# Minibinder design against a bacterial phosphoesterase

The target is a bacterial phosphoesterase.

Target sequence: MSYRIVVVSDSHGNLHALRRIVEHEYPFDMLIHCGDGVGDLFHAGIPLEAVVVRVPGNVDMGRVTDMEQVVFHDVGDRRIMVTHGDLFRLHQGYEDILREGRKSAADFIFFGHTHKKFLLPGKPLLFNPGPVSSGVYGLVTIDGEWRFEHRRLEEGQ

Starting binder: ERELDVEVREGGVEVIRMTADEFLDRLEEVGKRIFVFPEFEDGRWILNFRVEKEDGSRVAFLVPLPSEEEAEELEEELRELYRERRRRRR

Folding the sequences together gives this model.
């Protein structure tokens, strides 16, 4: 049985898409929200058994209390770093975010902010699931190896 | 052993004191799809547990807590306990 991580970001109030993602990928072991709409999780119907990792983005003002902007979590013998990305000058490249990940020995960095799907192999590996507001998200499956996928909701009108 | 004050909304409102294990037993007696979300209501933080019955209707179990921090802590504690219980059944 593989371990499944749903990775979402930049939901920006699109509760319908978020609920569809959760329902479609059920069952899963972990959900990561990389920010900009972290409050949308309250309405997504996340199963009680799932581990939830979330960080605030730049538009989560007013609901951001003492929520940490950079979170580390261990999955098996690997360490993930989750952040929105707005702290790391992503328009100028990835050196700052990579430096932060390496400082804390992260194997993988999950981020958002740019609204663009992104995967860069390396140590650490960078993964941006793309924006839920555009119907895209990520799925990570772990069955001996970590497999990273970008997925898209089917248009269903 | 932590005890919770649980407000059950099923045809009326009851407040019942129980342990975390007893609470999860109660949720599982109602249904298998169990969802949780925090909310702020009437000046208090509340963990709202919604359980889907076989007929598709839903029952709400509310656990009020004095702060957001305590609600977050309980949510994480209950998620971990629930995962452990599911593992034991296999």
């Amino acid at each position: 049985m593989s371990y499944r991580i749903v990775v979402v970001s930049d939901s920006h109030g699109n509760l319908h898409a978020l609920r569809r993602i959760v329902e479609h990928e059920y069952p899963f072991d972990m959900l990561i929200h990389c920010g900009d709409g972290v409050g949308d999780l309250f309405h997504a119907g996340i199963p009680l058994e799932a581990v939830v990792v979330r960080v605030p983005g730049n538009v989560d003002m007013g609901r951001v209390t003492d929520m940490e902007q950079v979170v580390f979590h261990d999955v098996g013998d690997r360490r993930i770093m989750v952040t929105h990305g707005d702290l790391f000058r992503l328009h100028q490249g990835y050196e700052d975010i990579l430096r932060e990940g390496r400082k804390s020995a992260a194997d993988f960095i999950f981020f958002g902010h740019t609204h663009k799907k992104f995967l860069l192999p390396g140590k650490p590996l960078l993964f941006n699931p793309g924006p839920v507001s555009s119907g895209v998200y990520g799925l990570v499956t772990i069955d001996g190896e970590w497999r990273f996928e970008h997925r898209r909701l089917e248009e269903g009108q | 052993e932590r005890e919770l004050d649980v407000e059950v909304r099923e045809g009326g409102v009851e407040v019942i004191r129980m342990t975390a294990d007893e609470f999860l037993d109660r949720l599982e007696e109602v249904g298998k799809r169990i969802f949780v979300f925090p909310e702020f209501e009437d000046g208090r933080w509340i963990l709202n547990f919604r359980v889907e019955k076989e007929d598709g209707s839903r029952v709400a179990f509310l656990v009020p807590l004095p702060s957001e921090e305590e609600a977050e802590e309980l949510e994480e504690e209950l998620r971990e306990l629930y995962r452990e219980r599911r593992r034991r059944r296999r």

All structures and binding effects here are computed; none is measured.

## 1. L24F

Binder Leu24, in helix 1, only grazes target Leu48. Against the starting design, the L24F variant wins on predicted affinity.

Phe24 rests against target Leu48, and binder Arg33 gains a salt bridge to target Glu23. The larger ring probably fills space that leucine leaves open. L24F becomes the baseline.

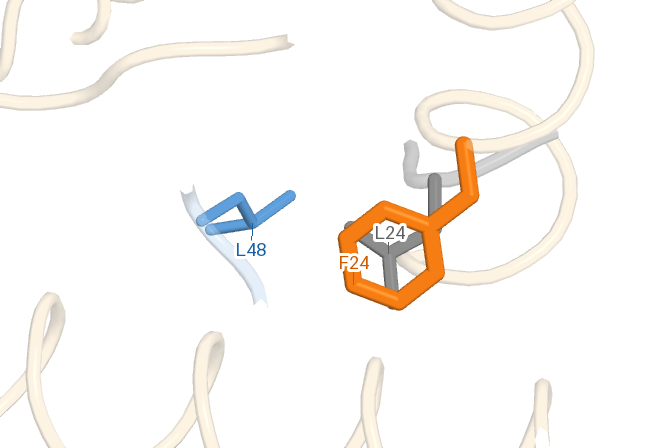
L24F beside target Leu48, with the old side chain gray, the new one orange and the target residue blue. Throughout, dashed lines are the polar contacts of just the one model drawn; some don't hold up in repeat predictions, and the text doesn't count them.

## 2. I34L

Binder Ile34, in strand 3, meets target Leu48 through packing and a backbone hydrogen bond. The I34L mutant is expected to bind far less avidly than the baseline.

Leu34 keeps those contacts, but binder Val36 loses its backbone bond to target Ile46. Isoleucine's β-branch may hold the strand in shape for pairing. Ile34 stays.

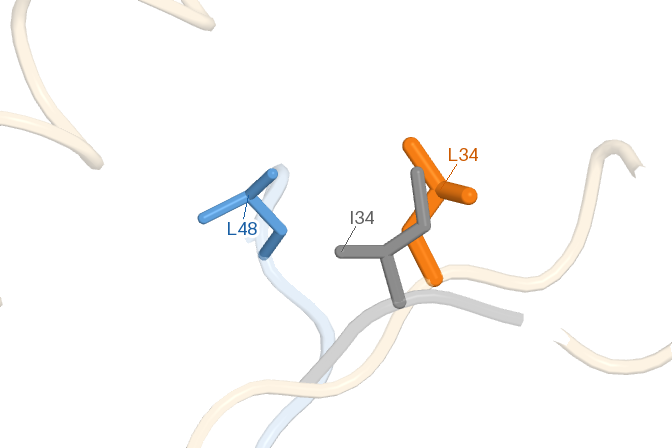
I34L beside target Leu48.

## 3. R79E

From helix 2, binder Arg79 hydrogen-bonds to the backbone of target Ile46, Pro47 and Leu48, and lies against Ile46, Leu48 and Val52. On this prediction, R79E would make binding much weaker.

Glu79 retains only the packing with target Leu48, and binder Val36 loses its bond to target Ile46. A likely cause is that a carboxylate cannot donate hydrogen bonds to backbone carbonyls. The change is dropped.

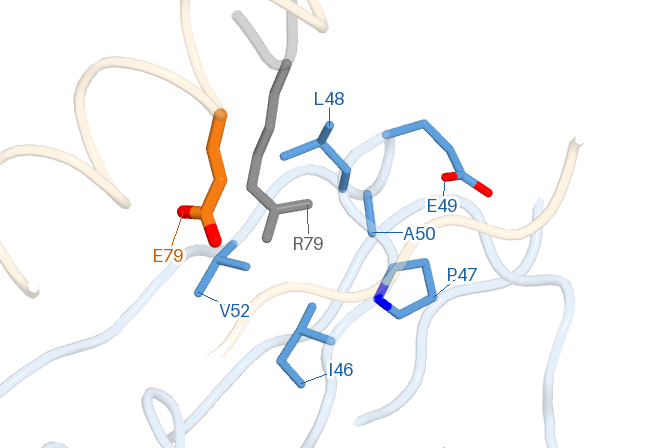
R79E with target Ile46 through Ala50 and Val52.

## 4. K32A+R79L

Binder Lys32, in a loop, brushes target Tyr26, while binder Arg79 bonds to the target backbone from Ile46 to Leu48. Under K32A+R79L, computed affinity goes down sharply.

No reliable bound arrangement emerges. Leucine's inability to replace arginine's hydrogen bonds is a plausible cause, though this candidate cannot separate the changes. Neither is kept.

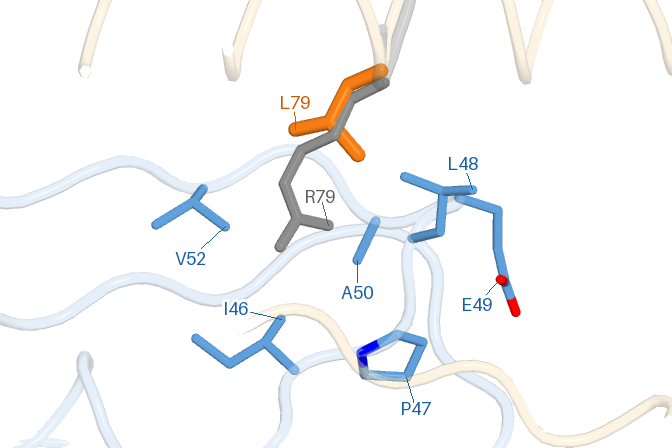
R79L overlaid on the baseline pose, with target Ile46 through Ala50 and Val52.

## 5. R33Y

Binder Arg33, in strand 3, forms a salt bridge with target Glu23 and leans on target Tyr26. Against the baseline, the R33Y variant loses heavily on predicted affinity.

The complex is too uncertain for contacts to be read. A rigid, neutral ring may be a poor substitute for a flexible cation near target Glu23. The baseline stands.

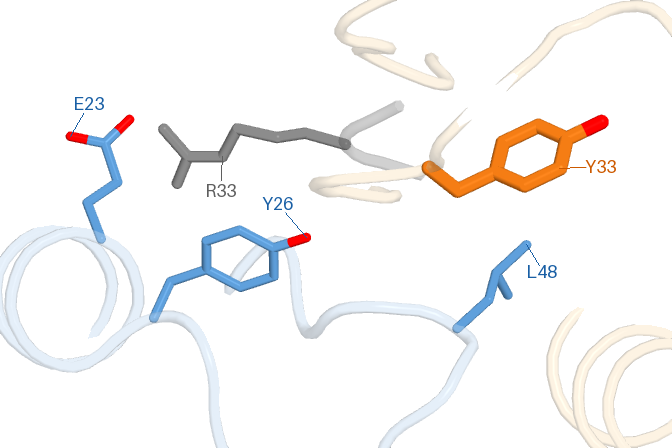
R33Y with target Glu23, Tyr26 and Leu48.

## 6. Y82R

Binder Tyr82, in helix 2, lies across target Leu48 and Glu49. The Y82R mutant is predicted to bind far less avidly than the baseline.

Arg82 touches target Leu48 but leaves Glu49, despite their opposite charges. Other contacts shift, and binder Arg33 loses its salt bridge. The site seems to favor a flat ring over added charge, and Tyr82 remains.

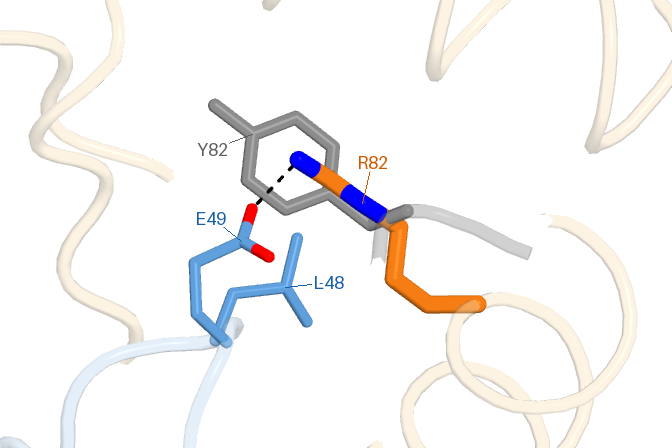
Y82R beside target Leu48 and Glu49.

## 7. R79V

Valine replaces binder Arg79, whose long side chain reaches target Val52 and the backbone around Pro47. On this prediction, R79V would make binding far weaker.

The binder cannot be placed with confidence. Valine presumably lacks the necessary reach and hydrogen-bond donors, as do glutamate and leucine. Arg79 is retained.

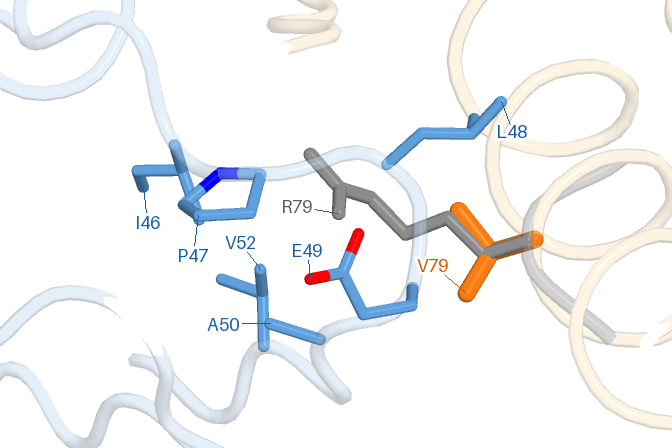
R79V overlaid on the baseline pose, with target Ile46 through Ala50 and Val52.

## 8. R83D

Binder Arg83, in helix 2, contacts target Glu49 and Val51 and hydrogen-bonds to the backbone of Ala50. Under R83D, modelled affinity goes down.

Asp83 merely skims target Val51, and contacts elsewhere both form and break. Aspartate is probably too short, and target Glu49 may repel it. The baseline is unchanged.

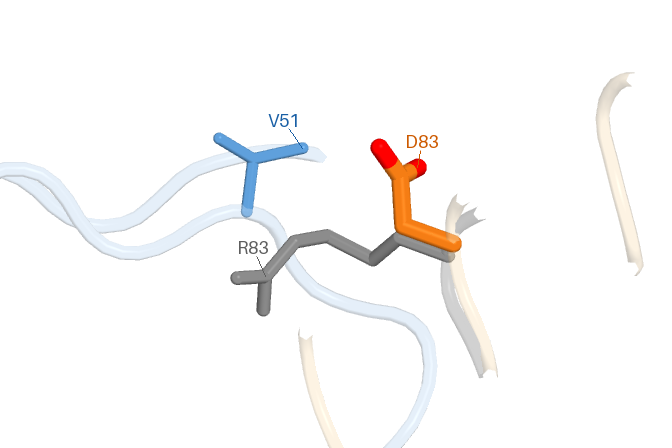
R83D near target Val51, with the previous binder overlaid on the new pose.

## 9. I34F

This candidate puts a ring in place of binder Ile34, the backbone partner and packing neighbor of target Leu48. Against the baseline, the I34F variant loses on computed affinity.

Phe34 still touches target Leu48, but their backbone bond disappears, as does that between binder Val36 and target Ile46. As with leucine, losing the β-branch may disturb strand pairing. The change is discarded.

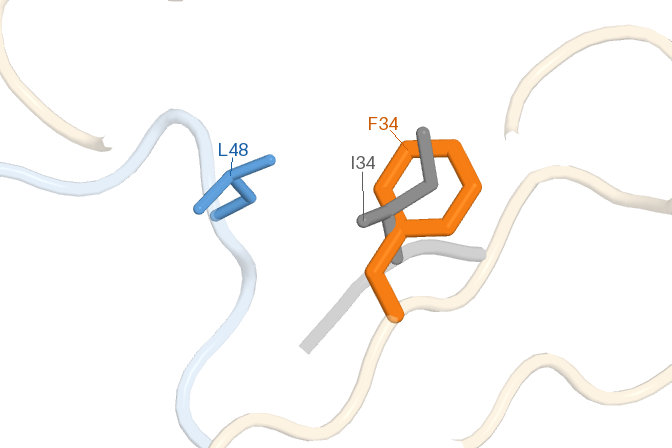
I34F beside target Leu48.

## 10. Y82M

Methionine replaces binder Tyr82, whose ring covers target Leu48 and Glu49. The Y82M mutant is expected to bind much less avidly than the baseline.

No dependable complex results. Together with Y82R, this suggests that a flexible chain, charged or not, cannot stand in for the ring. Tyr82 stays.

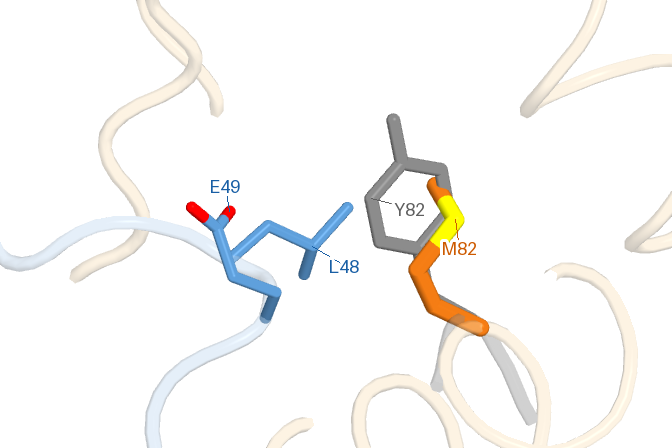
Y82M overlaid on the baseline pose, with target Leu48 and Glu49.

## 11. P38V+E72Q

Binder Pro38, in strand 3, sits against target Phe42; binder Glu72, in helix 2, has no lasting target contact in the baseline. On this prediction, P38V+E72Q would make binding much stronger.

Val38 hydrogen-bonds through its backbone to target His43 and the backbone of Phe42, packing against both. Gln72 also meets target Phe42, and binder Val36 gains a backbone bond to target Gly45, although the salt bridges to target Glu23 are lost. Valine supplies the backbone NH that proline lacks, which may extend strand pairing, while neutral glutamine may suit the aromatic surface. Neither change can be credited alone, and both enter the baseline.

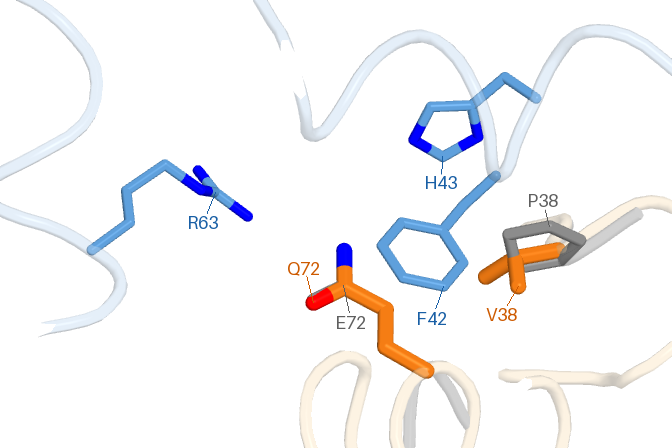
P38V+E72Q with target Phe42, His43 and Arg63, the previous binder overlaid on the new pose.

## 12. E75Q

Binder Glu75, in helix 2, rests on target Phe42. Under E75Q, predicted affinity goes up.

Gln75 keeps that packing and adds a hydrogen bond to the same residue's backbone, while binder Arg79 loses its bond to target Ala50. The amide probably helps by offering a donor and removing charge beside a nonpolar ring. E75Q joins the baseline.

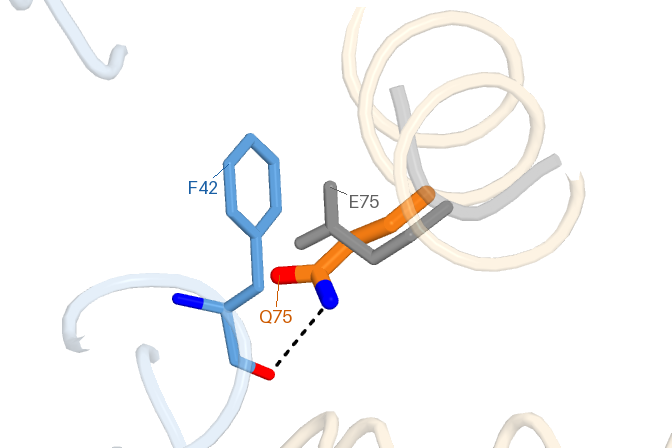
E75Q beside target Phe42.

## 13. K32R

Binder loop residue Lys32 now makes no persistent contact with the target. Against the baseline, the K32R variant roughly ties on predicted affinity.

Arg32 finds no steady partner either, which likely explains why exchanging these cations matters little. The baseline keeps Lys32.

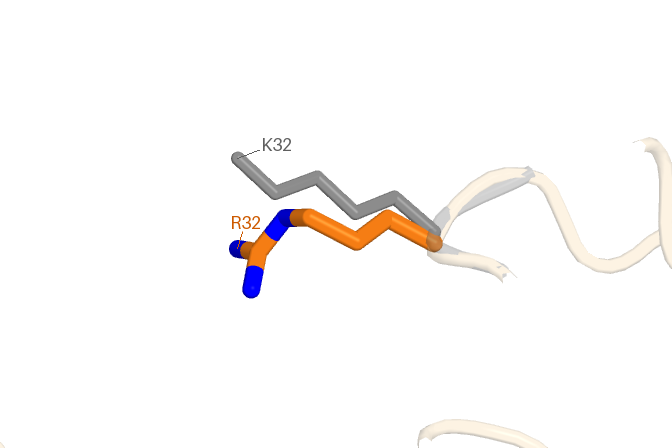
K32R, with no target residue near enough to draw.

## 14. F49V

Binder Phe49, in strand 4, presses against target Leu48. The F49V mutant is predicted to bind far less avidly than the baseline.

Val49 makes no consistent target contact, so the smaller side chain probably leaves a gap beside target Leu48. Phe49 is kept.

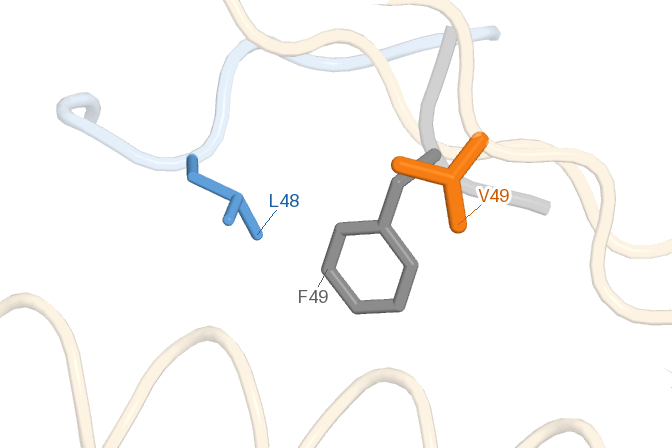
F49V with target Leu48.

## 15. F49W

Tryptophan replaces binder Phe49, enlarging the ring that meets target Leu48. On this prediction, F49W would make binding much weaker.

Trp49 still reaches target Leu48, but that leucine loses its packing with binder Phe24 and its hydrogen bond from binder Arg79. The indole may crowd its neighbors; with F49V, this suggests a narrow size tolerance. The change is dropped.

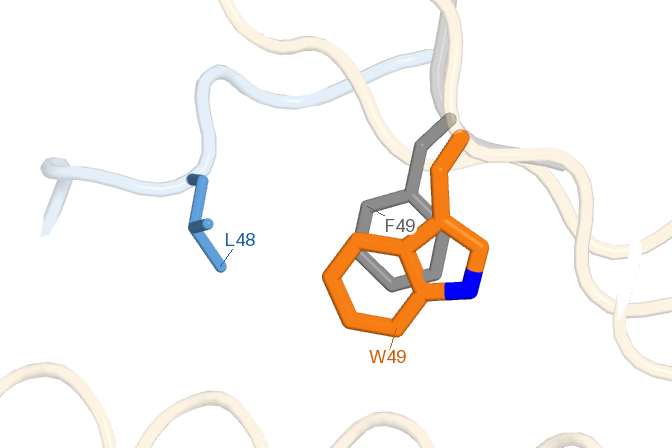
F49W with target Leu48.

## Final design

The best design is L24F+P38V+E72Q+E75Q. It has a confidently modelled interface and is predicted to bind far more strongly than the start.

Final sequence: ERELDVEVREGGVEVIRMTADEFFDRLEEVGKRIFVFVEFEDGRWILNFRVEKEDGSRVAFLVPLPSEEEAQELQEELRELYRERRRRRR

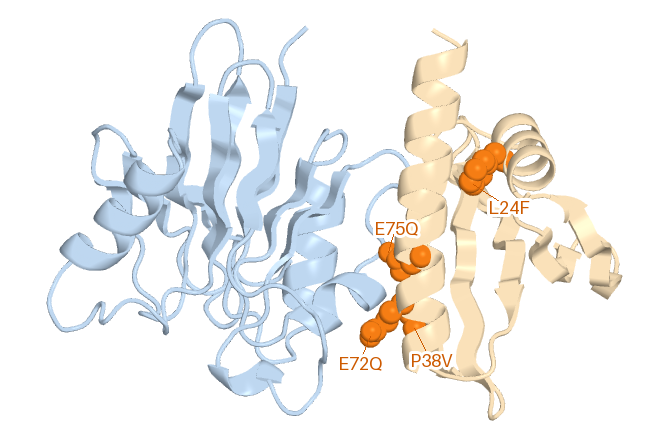
The final complex, with the target pale blue, the binder pale orange and side chains that differ from the start as orange spheres.

## What this target wants from a binder

The predictions favor a snug, largely nonpolar enclosure for target Leu48, built from binder Phe24, Ile34, Val36, Phe49 and Tyr82. They also favor backbone pairing between binder strand 3 and the target stretch from Phe42 to Leu48, carried here by β-branched residues at binder positions 34, 36 and 38.

On binder helix 2, they favor arginine at 79 for hydrogen bonds to the target backbone, arginine at 83 for reach, and a neutral amide at 75 beside target Phe42. Binder Val38 and Gln72 are supported only as a pair.

The predictions argue against acidic residues at binder positions 79 and 83, aliphatic ones at 79, tyrosine at 33, leucine or phenylalanine at 34, flexible chains at 82, and shrinking or enlarging the phenylalanine at 49.